# Reshaping a minibinder against a bacterial glutathione S-transferase

An arginine stands out on one helix of this bacterial glutathione S-transferase, a long, charged side chain at a site that also offers leucines, aromatic rings and a glycine-rich loop. Facing it is a minibinder of 66 residues.

Target: MDYISVEKARELKELRLVLCAGTPGVWGEAIKALLAYKGIAYTAVLQEVGGENKALREWTGQTSAPVIVDADNRQHILWESMVLLAEQLAPSPSAIPASPGQRVQHFGLLREIAGVEGLGWNRRLQSIALSGGPSVNPVLQRLADKYGYSEAALQRSEQRSVDILRLLSSQLERNGPYYFGDQITALDFYSAIFIGVMIKPLPHELIPMPEGMRAGFSHSSADITAALDDRLLAHRDLMFARHIATPLDF

Starting binder: MIFIELLEKFKDNEQQSAILTLAIEMGLSAPDDDVDVDDIKTPDELYDYLDEFAETEDFDDQIDAI

The two are predicted to dock like this:
Amino acid sequence: MDYISVEKARELKELRLVLCAGTPGVWGEAIKALLAYKGIAYTAVLQEVGGENKALREWTGQTSAPVIVDADNRQHILWESMVLLAEQLAPSPSAIPASPGQRVQHFGLLREIAGVEGLGWNRRLQSIALSGGPSVNPVLQRLADKYGYSEAALQRSEQRSVDILRLLSSQLERNGPYYFGDQITALDFYSAIFIGVMIKPLPHELIPMPEGMRAGFSHSSADITAALDDRLLAHRDLMFARHIATPLDF
Amino acid sequence: MIFIELLEKFKDNEQQSAILTLAIEMGLSAPDDDVDVDDIKTPDELYDYLDEFAETEDFDDQIDAI
């Protein structure tokens, strides 16, 4: 993927997407896939993994990714704002259900994947435990403080992950082949990317992530492994086979 | 991309790979750019390097867009 510097990006008036280079960040990969599905062009802007990122901090007030900066220089840092922006920029094909009740359900399920205490959030608690816990290093202590890490929180993270996966599977059972029948939605992209990258990673040929990262993301409890049923995995495989460009380019 | 180079170096070490993966996912920024990967060979040397990241003022703002 071709990245421009933050310094160059600030001089442009086109849609700009800040992304971490060289690794598949699931929030970034999910919005990349949604933008591609809608035919929305963007310029990738480098967030340098482990770099100082001083220009990025000065521009956006933070050093994380993804960030969208639109043509009017409005900044979108929250995943929900990015999904709404994508729908606004390209209303067709729509990726949000039209009925008010299904729209509520769609964003509720998305939040269970991408939001606070969702799949991604809970996966990070599990990764803190895999790294040896908060006493190993001050960075782990800061992460533990930020995510509210405790043995009780870790146990809840396991139960939450199982409950979310079962909820998603039941949604596919009722509506398949996608979460809302024949309409492909943002929920389909987020579910497939989060599962396929950070919970049960797809092979290197599809997602060429660093091997140490793959090893960690391949580590799951028996309960999470059981909750990742054939229906969820078939949906992930469908999305990567037909709707997400492979190999992922990061 | 020093964290990716470090992740390759420590790919057989479960705990070090996990902390580097978290650092990558968090978008953690070095307090300064003058680090040589070749000086980081052991888990203890990695942990000494990472101690500097815990002191950054924007640490709490480095969580991804949730």
């Amino acid at each position: 993927m071709d990245y421009i510097s933050v310094e160059k990006a600030r001089e442009l008036k086109e849609l700009r997407l800040v992304l971490c280079a060289g690794t598949p960040g699931v929030w970034g990969e999910a919005i990349k896939a949604l933008l591609a599905y809608k035919g929305i062009a963007y310029t990738a802007v480098l967030q340098e993994v482990g770099g100082e990122n001083k220009a990025l901090r000065e521009w956006t007030g933070q050093t994380s990714a993804p960030v969208i900066v639109d043509a009017d220089n409005r900044q979108h840092i929250l995943w929900e704002s990015m999904v709404l922006l994508a729908e606004q920029l390209a209303p067709s094909p729509s990726a949000i259900p039209a009925s008010p009740g299904q729209r509520v359900q769609h964003f509720g399920l998305l939040r269970e994947i991408a939001g606070v205490e969702g799949l991604g959030w809970n996966r990070r608690l599990q990764s803190i435990a895999l790294s040896g816990g908060p006493s190993v290093n001050p960075v782990l202590q800061r992460l533990a403080d930020k995510y509210g890490y405790s043995e009780a929180a870790l146990q809840r993270s396991e139960q939450r992950s199982v409950d979310i996966l079962r909820l998603l599977s039941s949604q596919l059972e009722r509506n398949g082949p996608y979460y809302f029948g024949d309409q492909i939605t943002a929920l389909d992209f987020y579910s497939a990317i989060f599962i396929g990258v950070m919970i049960k990673p797809l092979p290197h040929e599809l997602i060429p992530m660093p091997e140490g990262m793959r090893a960690g993301f391949s580590h799951s409890s028996a309960d999470i492994t059981a909750a990742l049923d054939d229906r969820l995995l078939a949906h992930r495989d469908l999305m990567f086979a037909r709707h997400i460009a492979t190999p992922l380019d990061f | 991309m020093i964290f990716i180079e470090l992740l390759e170096k420590f790919k057989d070490n479960e705990q070090q790979s996990a902390i580097l993966t978290l650092a990558i996912e968090m978008g953690l920024s070095a307090p300064d750019d003058d680090v040589d990967v070749d000086d980081i060979k052991t888990p203890d040397e990695l942990y000494d390097y990472l101690d500097e990241f815990a002191e950054t003022e924007d640490f709490d703002d480095q969580i991804d867009a949730i």

All the structures and binding effects described here come from computation, and none has been measured.

That arginine is the target's Arg124. The binder starts with its second helix lying against it and against the target's Leu130, Leu140, Leu143 and Phe217. Each step makes substitutions in the incumbent, the best design so far, and is judged against it.

## Step 1: M1R/A54E

What do charges do at the binder's N-terminus and in its third helix?

Result: M1R/A54E is predicted to destabilize the complex severely. Arg1 trades methionine's contact with the target's Ala21 for backbone hydrogen bonds to its Glu48 and Val49. Glu54 loses alanine's hold on the target's Pro138, Val139 and Arg142, and the binder shifts. A charge may suit that partly nonpolar patch poorly.

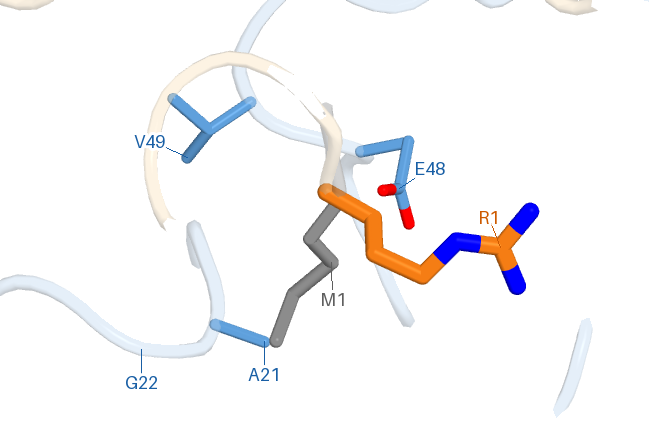
M1R beside the target's Ala21, Glu48 and Val49, with the old side chain gray, the new one orange and target residues blue. The close-ups each come from a single predicted structure, whose polar contacts are dashed; a bond that most other predictions lack is treated as absent in the text.

## Step 2: S17T/I19T

How does the second helix take two threonines?

Result: The pair is predicted to be neutral, so the starting design stays. Thr17 meets the target's Gly212 as serine did. Thr19 loses isoleucine's contact with the target's Asn137 but still reaches its Leu140.

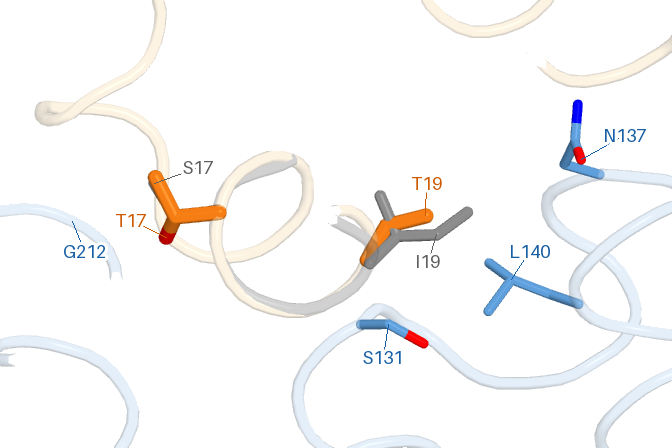
S17T and I19T with the target's Ser131, Asn137, Leu140 and Gly212.

## Step 3: E25F/Y49H

What follows from a ring at position 25 and a smaller ring at 49?

Result: The prediction for E25F/Y49H is strongly deleterious. Glu25 had a backbone hydrogen bond with the target's Arg124 and touched its Phe217. Phe25 instead meets the target's Trp27, Arg123, Arg124 and Met198, while His49 finds no lasting partner. The binder shifts and loses contacts with the target's Leu130 and Ser131, perhaps to accommodate the phenyl ring.

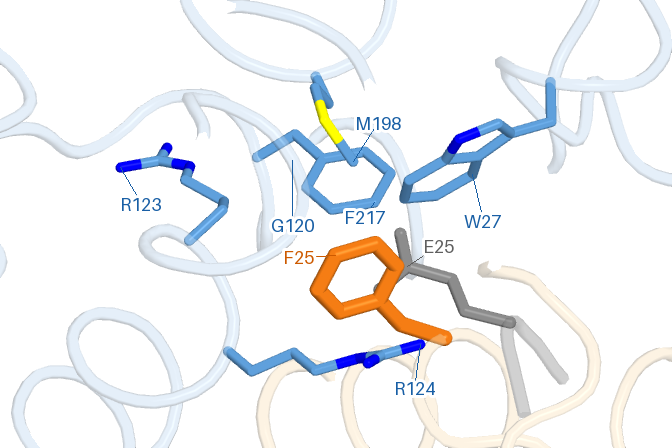
E25F among the target's Trp27, Arg123, Arg124, Met198 and Phe217.

## Step 4: I19H/A65F

What do rings bring to positions 19 and 65?

Result: I19H/A65F is predicted to destabilize the complex. His19 keeps the target's Leu140 and hydrogen-bonds to its Ser131 and Asn137, but the binder's Tyr47 and Asp51 lose their own bonds to that asparagine. Phe65 only grazes the target's Ile77, where alanine rested. The new polar contacts may simply displace old ones.

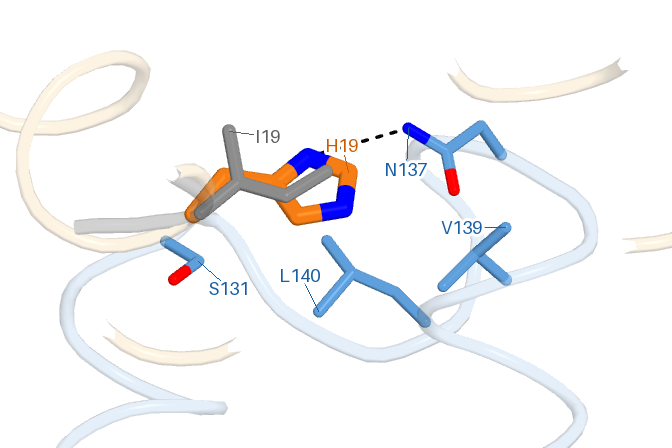
I19H with the target's Ser131, Asn137 and Leu140.

## Step 5: I19L/M26L

How do leucines compare with isoleucine and methionine in the second helix?

Result: I19L/M26L is predicted to be beneficial and becomes the incumbent. Leu19 stays on the target's Leu140 and gains a backbone hydrogen bond with its Ser131. Leu26 keeps the target's Leu143 and Tyr147 and adds Arg124, although the binder's Glu25 loses its bond to that arginine. Leucine favors helices and suits nonpolar neighbors, but neither substitution can take the credit alone.

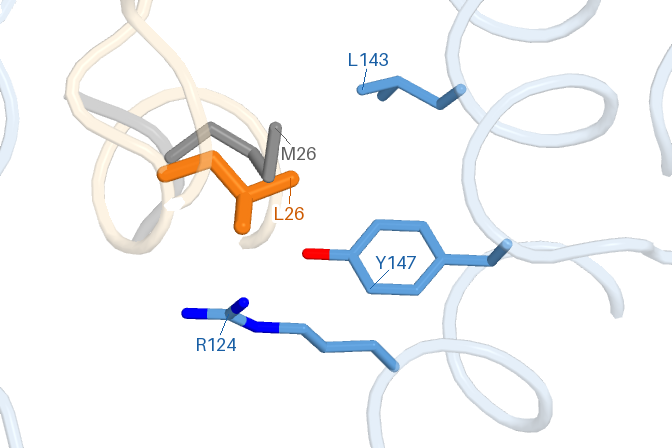
M26L with the target's Arg124, Leu143 and Tyr147.

## Step 6: D32K/D61Y

What happens when two peripheral aspartates are replaced?

Result: A large destabilization is predicted for D32K/D61Y. Both aspartates hardly met the target, whereas Lys32 reaches its Glu52 and Tyr61 its Arg57. Elsewhere, the binder's Tyr47 and Asp51 lose hydrogen bonds to the target's Asn137. The contacts do not readily explain so large a drop.

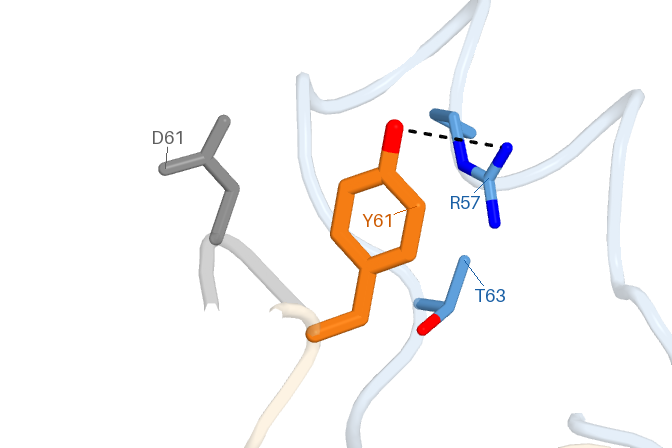
D61Y near the target's Arg57 and Thr63.

## Step 7: L22Q/Q62K

What comes of an amide at position 22 and a positive charge at 62?

Result: L22Q/Q62K is predicted to be highly deleterious. Leu22 lay among the target's Arg124, Ser127, Ile128 and Leu143, and glutamine keeps only Ser127 and Leu143. Lys62 hydrogen-bonds to the backbone of the target's Glu52 but approaches its like-charged Arg57. Lost nonpolar contact and repulsion could both contribute.

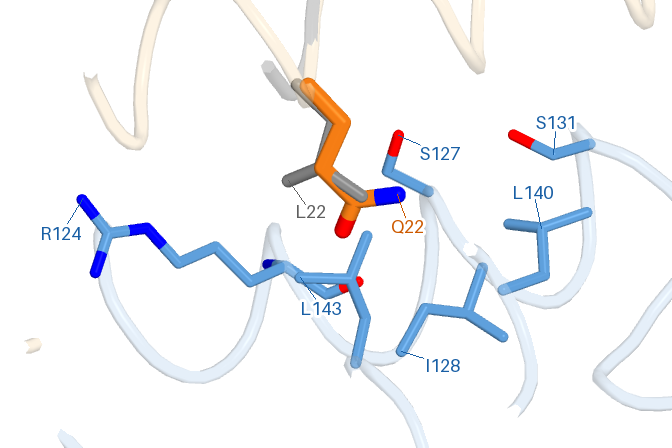
L22Q with the target's Arg124, Ser127, Ile128 and Leu143.

## Step 8: S17A/Y49F

Does removing two hydroxyl groups matter?

Result: S17A/Y49F is predicted to leave stability about unchanged and is not kept. Ala17 meets the target's Gly212 just as serine and threonine did. Tyr49 only skimmed the target's Gly50, and Phe49 makes no lasting contact, so neither hydroxyl seems needed.

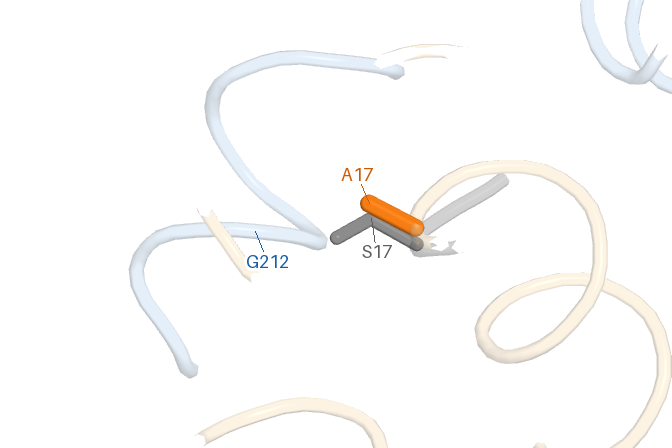
S17A beside the target's Gly212.

## Step 9: K11E/Q15L

How does the binder respond to a charge reversal at 11 and a leucine at 15?

Result: K11E/Q15L is predicted to destabilize the complex sharply, and no reliable binding arrangement emerges. Lys11 had brushed the target's Gly212, and Gln15 lay against its Ser131 and Gly132. Repulsion between Glu11 and the target's Glu211 is conceivable, but there are no dependable new contacts to check.

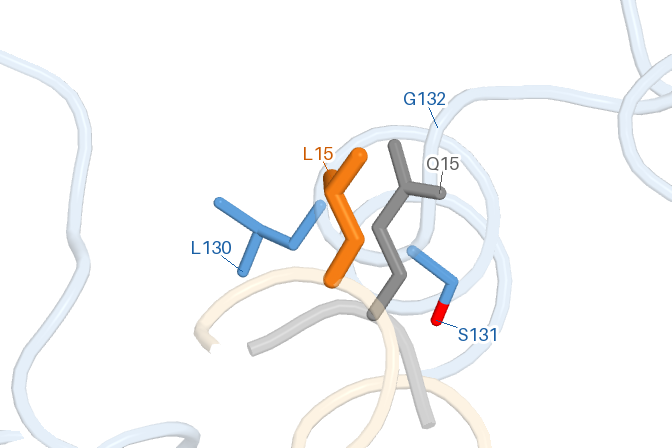
Q15L with the target's Leu130, Ser131 and Gly132.

## Step 10: Q15P/A23M

What do a proline early in the second helix and a methionine farther along do?

Result: Predicted to stabilize the complex, Q15P/A23M joins the two leucines in the incumbent. Pro15 keeps the target's Ser131, and proline is often comfortable in a helix's first turn. Met23 reaches the target's Val139, where alanine had no lasting contact, plausibly adding nonpolar burial. The binder's Glu8 also gains hydrogen bonds to the backbone of the target's Glu211 and Gly212.

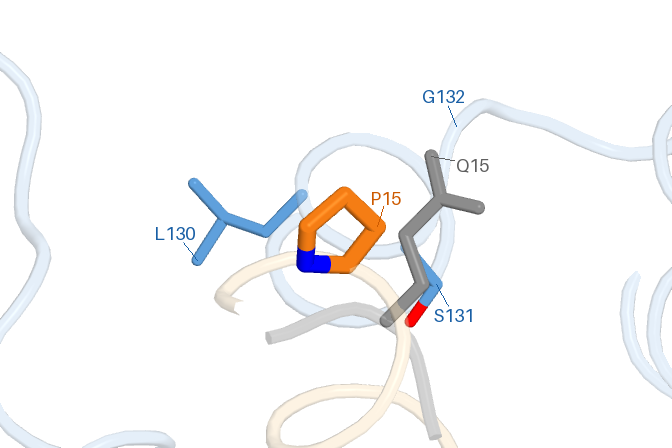
Q15P with the target's Leu130, Ser131 and Gly132.

## Step 11: M1T/L7Y

How do a smaller first residue and an aromatic seventh fare?

Result: M1T/L7Y is predicted to be very deleterious. Thr1 gives up methionine's faint contacts. Tyr7 swaps the target's Met213 for its Glu211, and the binder's Glu8 loses its bond to that glutamate's backbone. Tyrosine may be too bulky for the nonpolar spot leucine occupied.

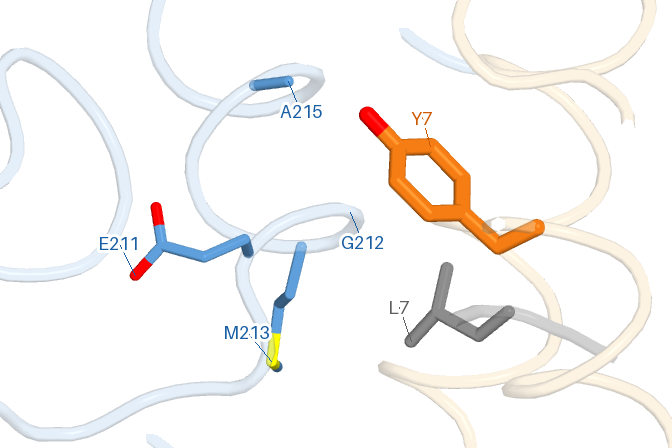
L7Y with the target's Glu211, Gly212 and Met213.

## Step 12: E14L/D58V

What if two acidic residues turn hydrophobic?

Result: The predicted effect of E14L/D58V is deleterious. Leu14 touches the target's Leu130, Ala215 and His219 but cannot make glutamate's hydrogen bond to the histidine. Val58 removes a like charge near the target's Glu52, yet scarcely touches it. The lost bond, or valine's poor fit in helices, may outweigh these gains.

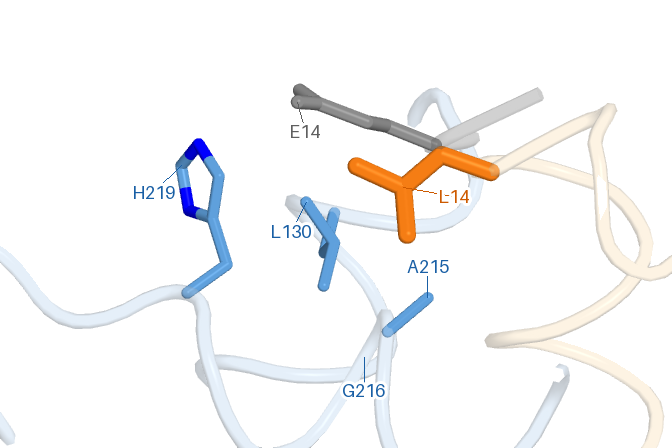
E14L with the target's Leu130, Ala215 and His219.

## Step 13: A18N/L22S

How do small polar residues behave in the middle of the second helix?

Result: A18N/L22S is predicted to destabilize the complex. Asn18 keeps the target's Leu130 and adds its Ser131. Ser22 loses the target's Arg124 and Leu143 and only grazes its Ser127, probably leaving unfilled the space leucine covered.

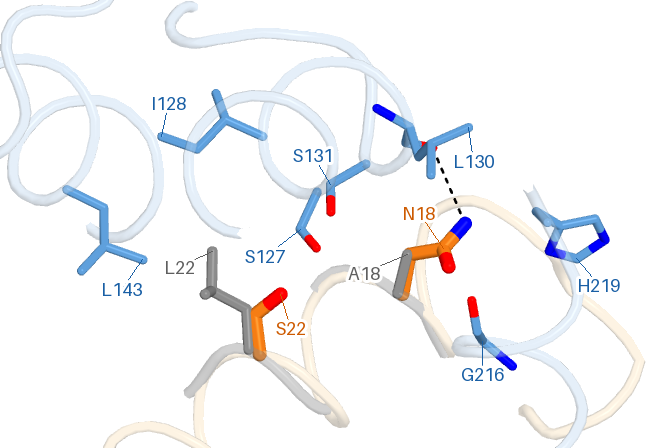
A18N and L22S with the target's Ser127, Leu130, Ser131 and Leu143.

## Step 14: M23I/F53L

Are the hydrophobic residues at 23 and 53 interchangeable with others?

Result: M23I/F53L is predicted to destabilize the complex greatly. Ile23 still touches the target's Val139, while Leu53 loses phenylalanine's slight contact with it, and the binder's Leu50 lets go of it too. These modest changes hardly explain the drop, and the binder's own packing may be disturbed.

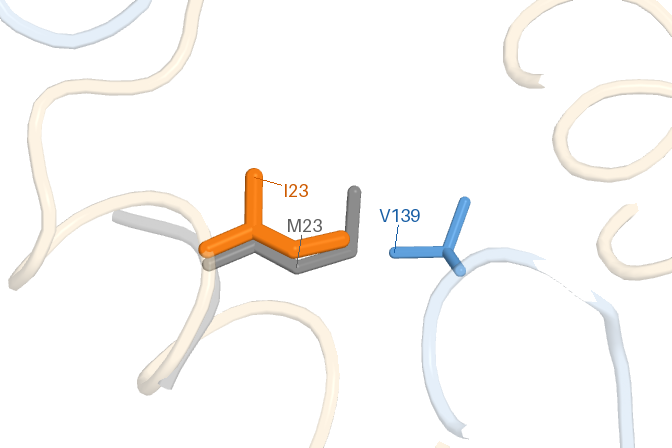
M23I beside the target's Val139.

## Step 15: L22R/D51E

What do an arginine at 22 and a longer acid at 51 change?

Result: A strongly deleterious effect is predicted for L22R/D51E. Arg22 hydrogen-bonds to the target's Ser127 and Arg123 backbone, but loses its Leu143 and brings positive charge beside its Arg123 and Arg124. Glu51 touches the target's Pro138 as aspartate did, making position 22 the likelier cause.

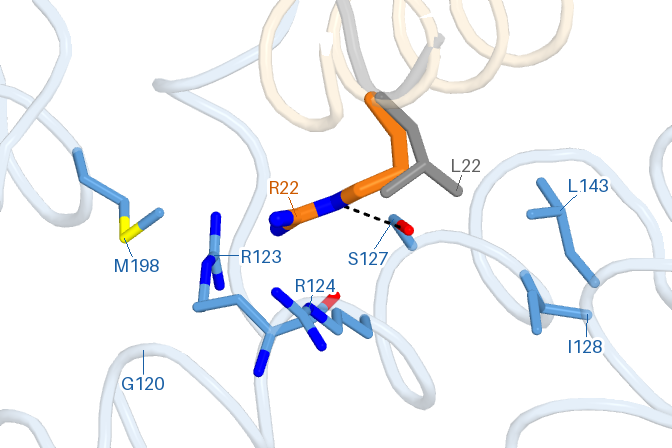
L22R with the target's Arg123, Arg124, Ser127 and Leu143.

## Step 16: P15Q/L26A

What happens when glutamine returns to 15 and position 26 shrinks?

Result: P15Q/L26A is predicted to be neutral, and the incumbent stands. Gln15 meets the target's Ser131 as proline did. Ala26 loses the target's Arg124 and only brushes its Leu143 and Tyr147. Unless the substitutions offset each other, neither Pro15 nor Leu26 is essential, hinting that Met23 drove the gain in step 10.

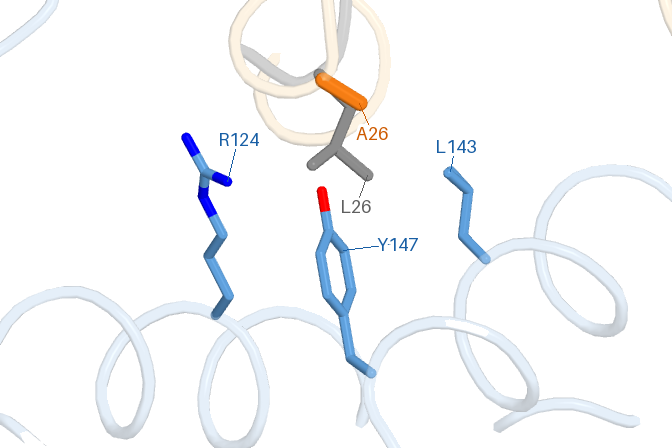
L26A with the target's Arg124, Leu143 and Tyr147.

## Step 17: M1H/A54Y

How do rings fare at positions 1 and 54?

Result: M1H/A54Y is predicted to be deleterious. His1, like methionine, merely skims the target's loop around Val49. Tyr54 moves from the target's Pro138 to its Val139, which the binder's Leu50 loses. As in step 1, a larger residue at 54 may fit poorly, though both steps also alter position 1.

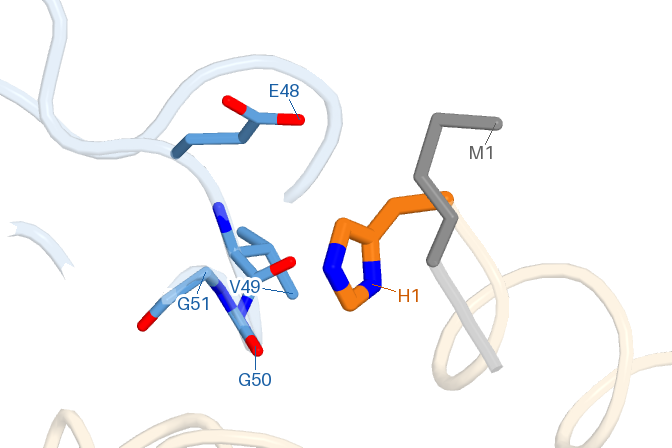
M1H near the target's Glu48, Val49, Gly50 and Gly51.

## Step 18: E8D/L19M

What do a shorter acid at 8 and a methionine at 19 do?

Result: E8D/L19M is predicted to make little difference and is not kept. Met19 reproduces leucine's contacts with the target's Ser131 and Leu140. Asp8 loses the bonds to the backbone of the target's Glu211 and Gly212, and the binder's Glu14 loses its bond to the target's His219, so these bonds appear dispensable.

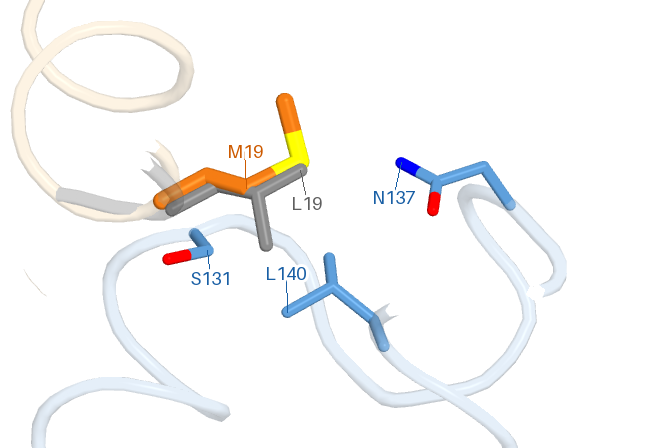
L19M with the target's Ser131, Asn137 and Leu140.

## The final design

The best design is the incumbent from step 10, carrying Q15P/I19L/A23M/M26L. It is predicted to form a far more stable complex than the starting binder, with a confidently modelled interface.

Final binder: MIFIELLEKFKDNEPQSALLTLMIELGLSAPDDDVDVDDIKTPDELYDYLDEFAETEDFDDQIDAI

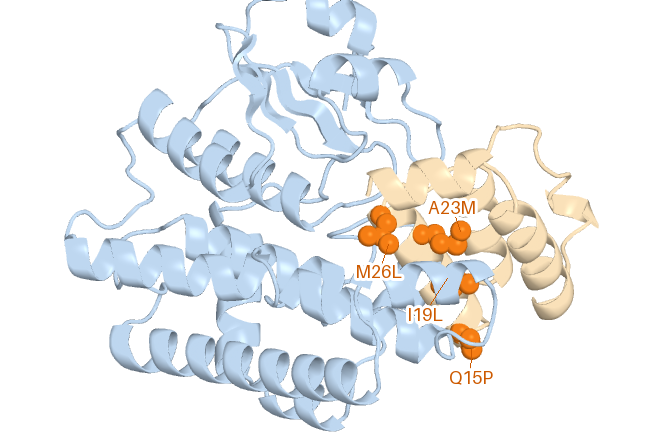
The whole final complex, with the target pale blue, the binder pale orange and side chains that differ from the start as orange spheres.

## What this target wants

Because substitutions came in pairs, preferences at single positions are inferences. The predictions favor a largely nonpolar face on the binder's second helix. The clearest case is Leu22, set against the target's Arg124, Ser127 and Leu143: designs with glutamine, serine or arginine there all fare worse. Beside it, they favor leucine or methionine at 19 for the target's Leu140, and methionine at 23 for its Val139. Binder positions 15, 17 and 26 look more forgiving.

Around that core, the favored design keeps Leu7 against the target's Met213, Glu25 against its Phe217 and a small Ala54 against its Pro138. The binder's Asp60 forms a salt bridge with the target's Arg142, though no step tests it.

The predictions argue against positive charge beside the target's Arg123 and Arg124, and against bulky rings at binder positions 7, 25 and 54. They also caution against chasing extra hydrogen bonds at the expense of nonpolar fit, since several designs gain such bonds and are still predicted to be less stable.